Side-chain swaps in a minibinder against a bAvd-like domain-containing protein

The starting design is an 83-residue minibinder that sits against a helical surface of its target, a bacterial bAvd-like domain-containing protein. All structures and outcomes here are computed, so every statement about binding is a prediction from a modelled interface, not a measurement.

Target: MTKNAEMVIFTRTFDMLTWLLPATNHFPKAHRHSLTKRLLDAAFDLRERLEEANLRQGAGRMERLRRADEALARMRLYLRLAAKWGWQSSGQYEHGSVMLAEIGKLLGGWQRSTSDPKPRGRESSGRGSEVEA

Starting design: QSLLLAFDVFEKALGKMDDPEIRERARRIFLKIAENSSLIRYRVREFADELGVSLEDAADAFRAYFKSKGIDLSDDYWREVLQ

The two are predicted to dock like this:
């Protein structure tokens, strides 16, 4: 199902890279070797960990998905800093934020589906059976 | 919108990178996508449907694009894409 033509997360991370690489060309050169490099490294770490996860199952997959989630968190931080410092317009920041939010939703879904064959005695800790109060 | 447009934007951004490590990582992703015959088969069919051209003409467009970027995939690969 999720691999009909390609998993949606791979399309979304490719679109994100396609947007991000040119967008960072406008960041100040004085910070190019620090924040810009860290942001781009995080973006490629995210994509590469997802590719590795796709080739693995179980715990090996979960570890790569966890590393991908950490890279995504770093991207959110660095994108916010770039916007705070005026390196991005509000429209550019909003666009990047929307893309990262969608990637985060897809990643979370993949993490849940990877961990979700629950043993019978193992409970999902009150999420699925509780009434919202 | 189309995969070929996204490839072109990505490849052009790749050519502008100062950082050789980032360029290498980007090129590896580009090559990995281009070499995935199952993915390319679906995209070729999508492209043919959108433009109203034959599958062979759509595959020829993808083949020509990849070749223009130095990726010359075999005749067997393209037969697999078209099956």
């Amino acid at each position: 199902m999720t691999k009909n033509a390609e998993m949606v997360i791979f399309t979304r991370t490719f679109d994100m890279l396609t947007w991000l690489l040119p967008a960072t060309n406008h960041f100040p050169k004085a910070h190019r070797h620090s924040l810009t490099k860290r942001l781009l490294d995080a973006a490629f770490d995210l994509r590469e960990r997802l590719e590795e996860a796709n080739l693995r199952q179980g715990a090996g997959r979960m570890e790569r998905l966890r590393r991908a989630d950490e890279a995504l968190a770093r991207m959110r931080l660095y994108l916010r800093l770039a916007a705070k410092w005026g390196w991005q317009s509000s429209g550019q920041y909003e666009h990047g934020s929307v893309m990262l939010a969608e990637i985060g939703k897809l990643l979370g879904g993949w993490q849940r589906s990877t961990s979700d064959p629950k043993p019978r005695g193992r409970e999902s800790s009150g999420r699925g059976s509780e009434v919202e109060a | 919108q189309s995969l070929l447009l996204a490839f072109d934007v990505f490849e052009k951004a790749l050519g502008k990178m100062d950082d050789p490590e980032i360029r290498e990582r980007a090129r590896r992703i580009f090559l990995k996508i281009a070499e995935n015959s199952s993915l390319i088969r679906y995209r070729v069919r999508e492209f043919a449907d959108e433009l109203g051209v034959s599958l062979e003409d759509a595959a020829d467009a993808f083949r020509a694009y990849f070749k223009s970027k130095g990726i010359d995939l075999s005749d067997d690969y393209w037969r697999e894409v078209l099956q």

The binder's first helix lays F7, V9, F10 and A13 along a largely nonpolar stretch formed by target F14, L17, T18, L21 and P22. Its second helix sets I22, A26 and I29 around target F44 and points R25 and R28 toward acidic residues. Its third helix reaches target A5 and E6. Each round is compared with the baseline, the best design so far, and every swap is in the binder.

1. With R25S and L39I, predicted association with the target deteriorates sharply. Binder R25 lies against target F44 and forms salt bridges with D41, D45 and E48, while binder L39, in helix 3, touches target E6. The variant has no reliable pose. Serine offers neither the reach nor the charge of arginine, a likely cause, although the branched isoleucine may contribute.

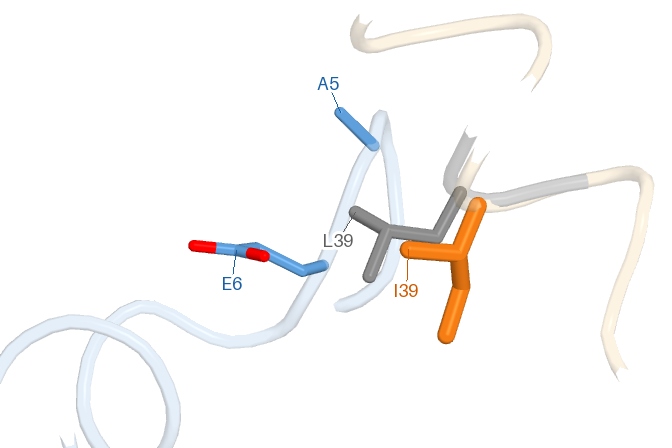
L39I near target A5 and E6, with the variant laid onto the earlier pose, the old side chain gray, the new one orange and target residues blue. Dashes in these pictures mark polar contacts in a single prediction; the text follows the consensus of the predictions, so the two can differ.

2. Once V9A and R43Y are made, the modelled interaction is about as strong as in the baseline. Shortening binder V9 removes its contact with target T18. In helix 3, binder 43 exchanges a salt bridge to target E6 for packing and a hydrogen bond with T11, and binder Y42 moves from target A5 to M7. Gains may offset losses, and neither swap is kept.

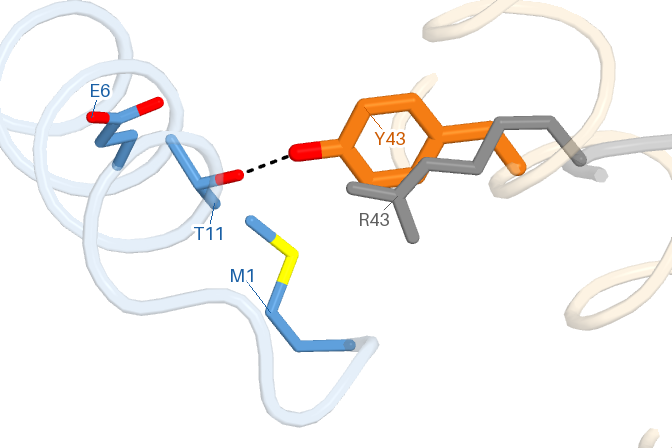
R43Y with target M1, E6 and T11.

3. For I29W with I33Y, predicted binding stays put. Tryptophan retains the contacts of binder I29 with target F44 and R47 and extends to F14 and L17, while tyrosine at 33 still meets target F14. However, binder F10 loses those same target residues, F14 and L17. The larger ring appears to take over surface that was already covered, and the baseline stands.

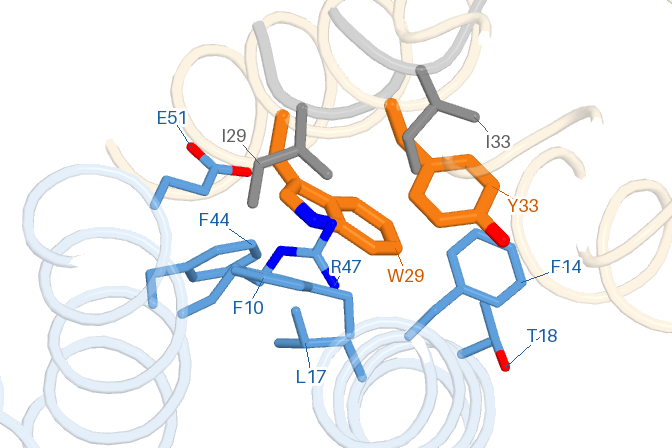
I29W and I33Y among target F14, L17, F44 and R47.

4. Predicted engagement of the target by the A6L, V9S variant wanes. In helix 1, binder A6 only grazes target F14 and T18, and binder V9 rests on T18. The variant cannot be placed with confidence. Since losing the V9 contact is tolerated in round 2, crowding by leucine is a reasonable suspicion, though the polar serine cannot be excluded.

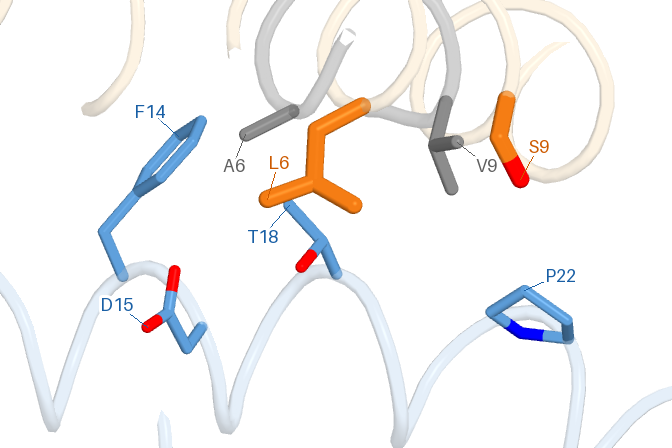
A6L and V9S near target F14, D15, T18 and P22.

5. The pair M17H and R25A strongly destabilizes the modelled complex, leaving its arrangement uncertain. Binder M17, in the loop after helix 1, gives target L21 a flexible nonpolar partner, a role that histidine may fill poorly. Alanine at 25, like serine earlier, cannot pair with target D41, D45 and E48. The recurrence suggests that this acidic patch needs a positive charge.

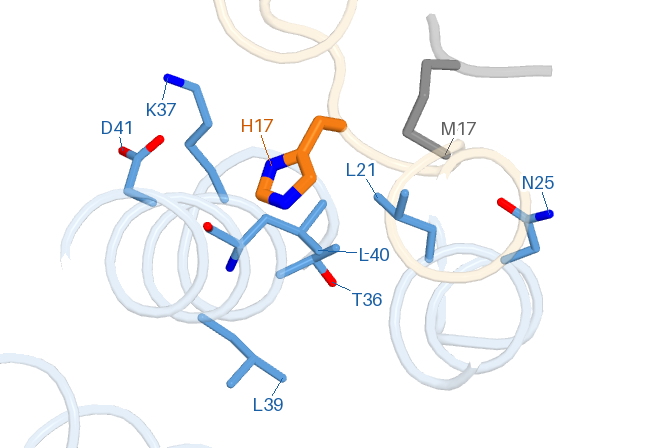
M17H near target L21, K37 and L40, with the variant laid onto the earlier pose.

6. Introduced together, K16R and D18L severely compromise predicted affinity. Binder K16, at the end of helix 1, only brushes target N25, and loop residue D18 forms a salt bridge with target R32. No dependable pose emerges. Leucine removes that charge pairing and might also disturb the loop, since aspartate often stabilizes turns, but the swaps cannot be separated.

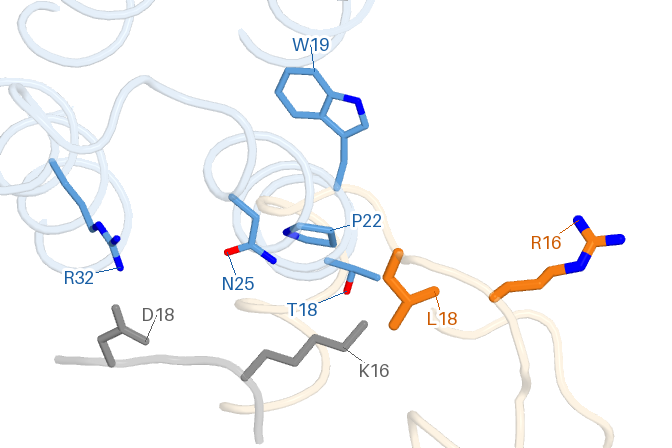
K16R and D18L near target P22, N25 and R32, with the variant laid onto the earlier pose.

7. With A6T and L39R, predicted association deteriorates greatly, and the binder's placement is unresolved. Threonine puts a branched side chain where binder A6 sits beside target F14 and T18. Arginine replaces the leucine that touches target E6, yet the prospect of a salt bridge brings no evident benefit. Either bulk at 6 or charge at 39 could be responsible.

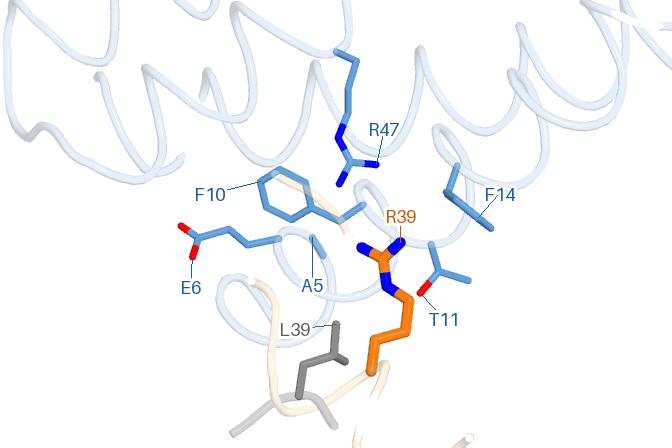
L39R near target E6, F10, T11, F14 and R47.

8. Once F10L and I29V are made, the modelled interaction is undermined. Binder F10 spans target F14, L17 and L21, and binder I29 contacts target F44 and R47. The variant has no trustworthy pose. Both swaps shrink nonpolar side chains at the center of the interface, so together they may leave it underfilled.

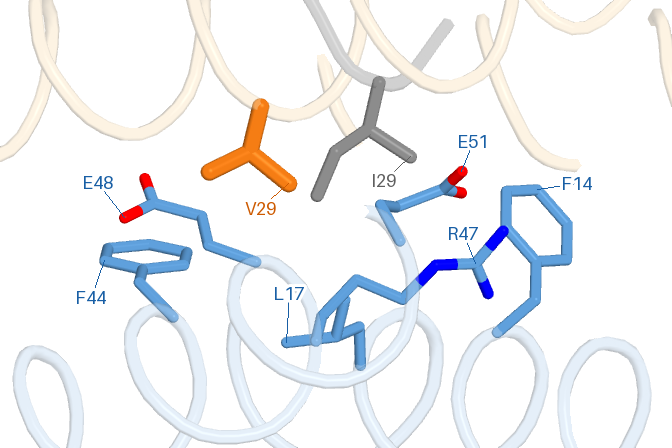
I29V near target F14, L17, F44, R47 and E48.

9. For L3E with L39F, predicted binding goes up substantially. Binder position 3 has no consistent target contact as either residue. Phenylalanine at 39 leaves the leucine's partner, target E6, and settles against target F10, T11 and F14, although binder D19 loses its salt bridge to target K37. An aromatic ring plausibly fills this patch better than leucine, isoleucine or arginine, but an indirect effect of L3E remains possible. Both swaps enter the baseline.

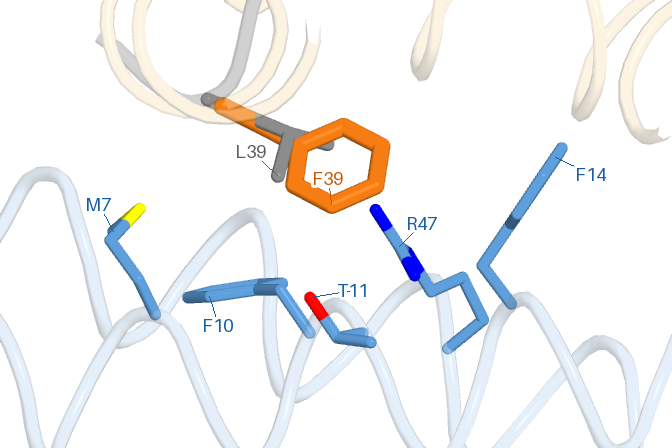
L39F with target M7, F10, T11 and F14, with the old binder laid onto the new pose.

10. Predicted engagement by the A6Y, R25E variant wanes drastically, and no credible pose remains. Binder A6 now lies directly against target F14, where tyrosine may not fit. Glutamate at 25 would face target D41, D45 and E48, turning the arginine's attraction into repulsion. Both readings agree with earlier swaps at these positions, and the baseline is unchanged.

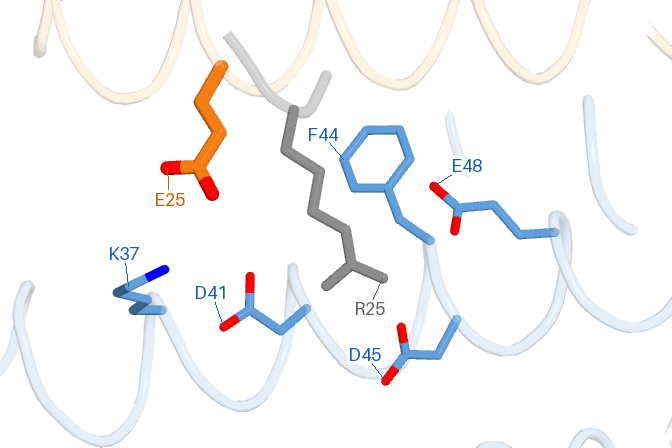
R25E near target D41, F44, D45 and E48.

11. The pair I22L and K32N leaves the modelled complex about as stable as before. Leucine keeps the contacts of binder I22 with target K37 and L40 and adds F44. Binder 32 stays marginal, skimming target E48 as lysine and E51 as asparagine, while binder N36 loses a hydrogen bond to target E51. These small changes may cancel, and neither swap is retained.

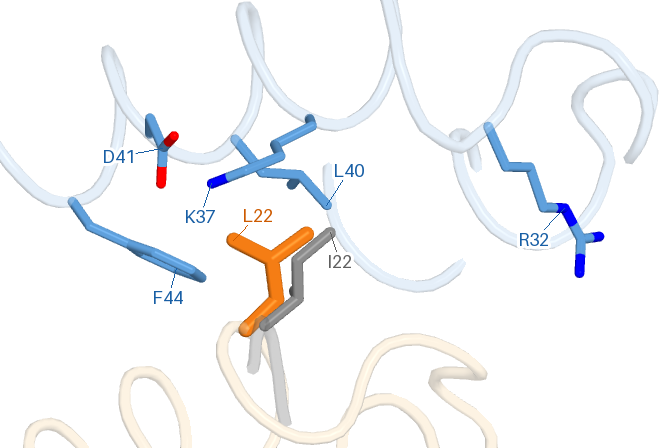
I22L with target K37, L40, D41 and F44.

12. Introduced into the baseline, I29V and S38D improve predicted affinity. Valine preserves the isoleucine's contacts with target F44 and E48. Binder S38, in helix 3, scarcely reaches the target, whereas aspartate forms a salt bridge with target K3, lies against M7 and hydrogen-bonds to N54. These additions make S38D the likelier contributor. Valine is evidently acceptable here, which casts suspicion on F10L in round 8, although the background differs. Both swaps are carried forward.

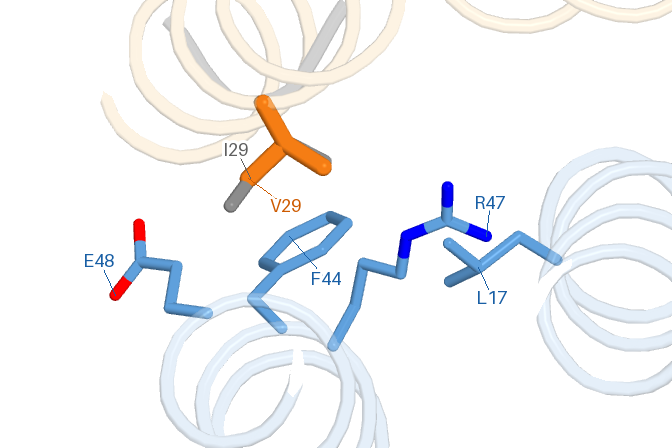
I29V near target L17, F44, R47 and E48.

13. With R25K and A26G, predicted association improves. Lysine gives up the arginine's salt bridge to target E48 and hydrogen bond to the D41 backbone, but still pairs with D41 and D45 and lies along F44. Glycine at 26 nearly vacates target F44, which binder F10 and L14 now reach. Removing the methyl group may let helix 1 close in, while lysine supplies the charge that serine, alanine and glutamate lack. Both swaps join the baseline, despite binder D38 losing its hydrogen bond to target N54.

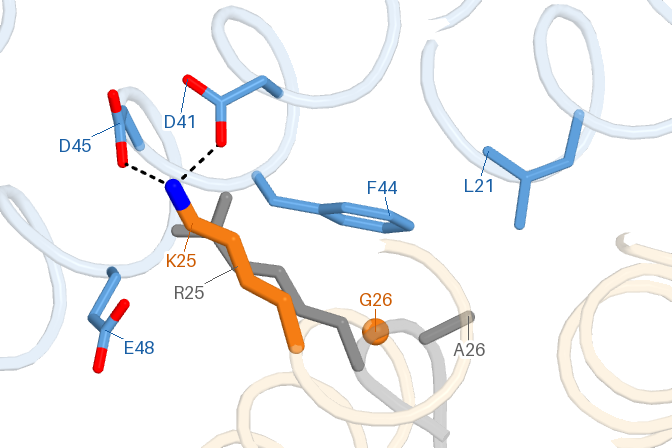
R25K and A26G with target D41, F44, D45 and E48.

14. Once K32L and R43L are made, the modelled interaction is roughly preserved. Binder K32 by now forms salt bridges with target E48 and E52, whereas leucine keeps only packing against E48. Binder 43 largely withdraws from target F14, and binder F39 regains target T11. The lost pairings seem to cost little, perhaps because they are exposed to water. The baseline remains.

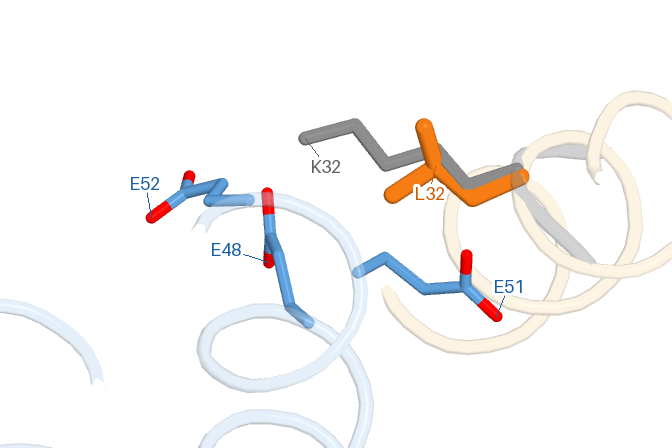
K32L beside target E48, E51 and E52.

15. For F7L with Y42F, predicted binding goes down. Binder 7 still contacts target F14, binder 42 shifts from a faint contact with target T11 to packing against N4, and binder V29 loses target E48. These changes do not clearly explain the decline, though leucine may cover target F14 less well than a ring. Neither swap is kept.

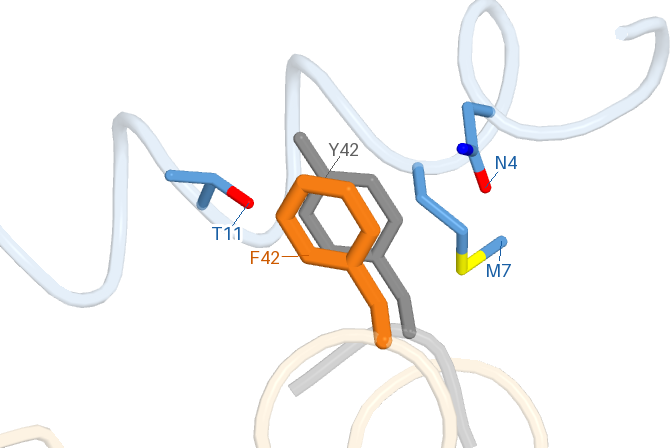
Y42F near target N4, M7 and T11.

16. Predicted engagement by the L14I, I22L variant persists essentially unchanged. Binder L14 rests on target F44, which isoleucine only grazes. Leucine at 22 adds target F44 to its contacts with K37, L40 and D41, and binder M17 also reaches F44, while binder A13 loses target P22. Coverage of the ring seems merely redistributed, and the baseline holds.

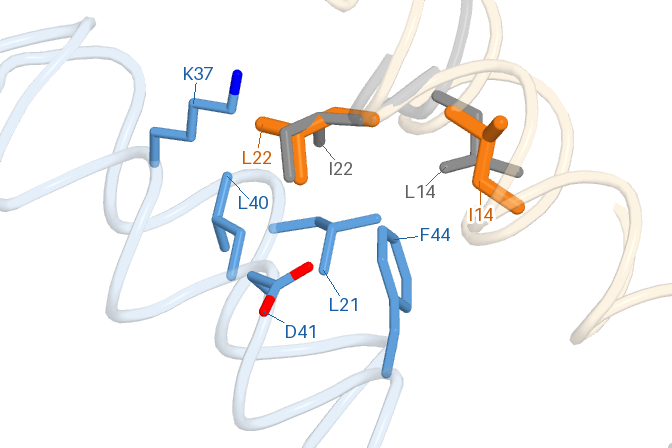
I22L and L14I near target L21, K37, L40 and F44.

17. The pair D18E and I22L leaves the modelled complex about equally stable. Binder D18 has no persistent target contact in this baseline, and the longer glutamate restores a salt bridge to target R32. Binder L22 and M17 again reach target F44. The added contacts bring no clear gain, suggesting that this loop pairing matters little and that F44 is adequately covered. Neither swap is adopted.

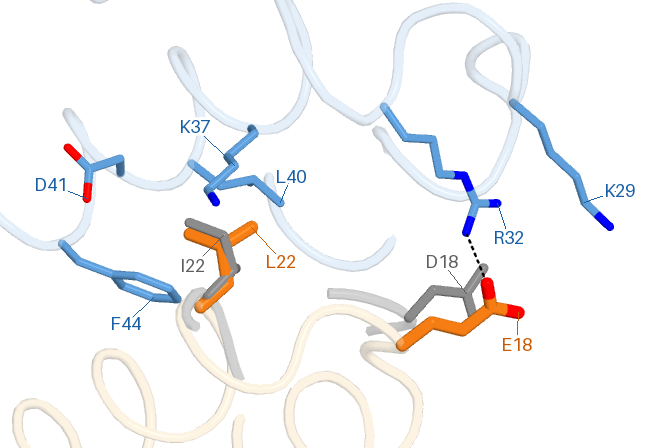
I22L and D18E with target R32, K37, L40 and F44.

The best design overall is that of round 13, carrying L3E, R25K, A26G, I29V, S38D and L39F. It is predicted to bind far better than the starting design, and its interface is modelled with confidence.

Final design: QSELLAFDVFEKALGKMDDPEIREKGRRVFLKIAENSDFIRYRVREFADELGVSLEDAADAFRAYFKSKGIDLSDDYWREVLQ

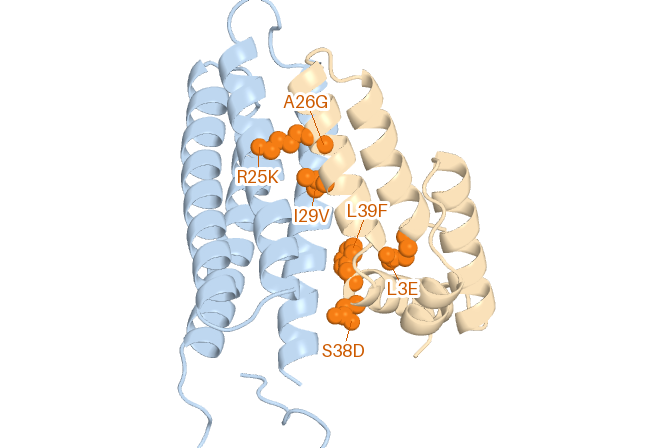
The final complex, with the target pale blue, the binder pale orange and side chains that differ from the start as orange spheres.

Against this target, the predictions favor close nonpolar coverage of target F14 and F44, flanked by complementary charge. Binder F7, F10 and F39 supply rings around target F14, with F10 also spanning target L17, L21 and F44. Binder L14 and V29 cover target F44 beside a minimal residue at 26, and either isoleucine or leucine at 22 suits target L40. Binder 25 appears to need a long, positive side chain, lysine or arginine, for target D41 and D45. Aspartate at 38 accompanies a gain, whereas positions 32 and 43 tolerate varied chemistry.

The predictions disfavor short or acidic residues at binder 25, anything tried that is larger than alanine at 6, leucine in place of the rings at 7 and 10, isoleucine or arginine at 39, and loop changes such as M17H or D18L. Because every swap comes with a partner, these preferences are inferences, best supported where they recur.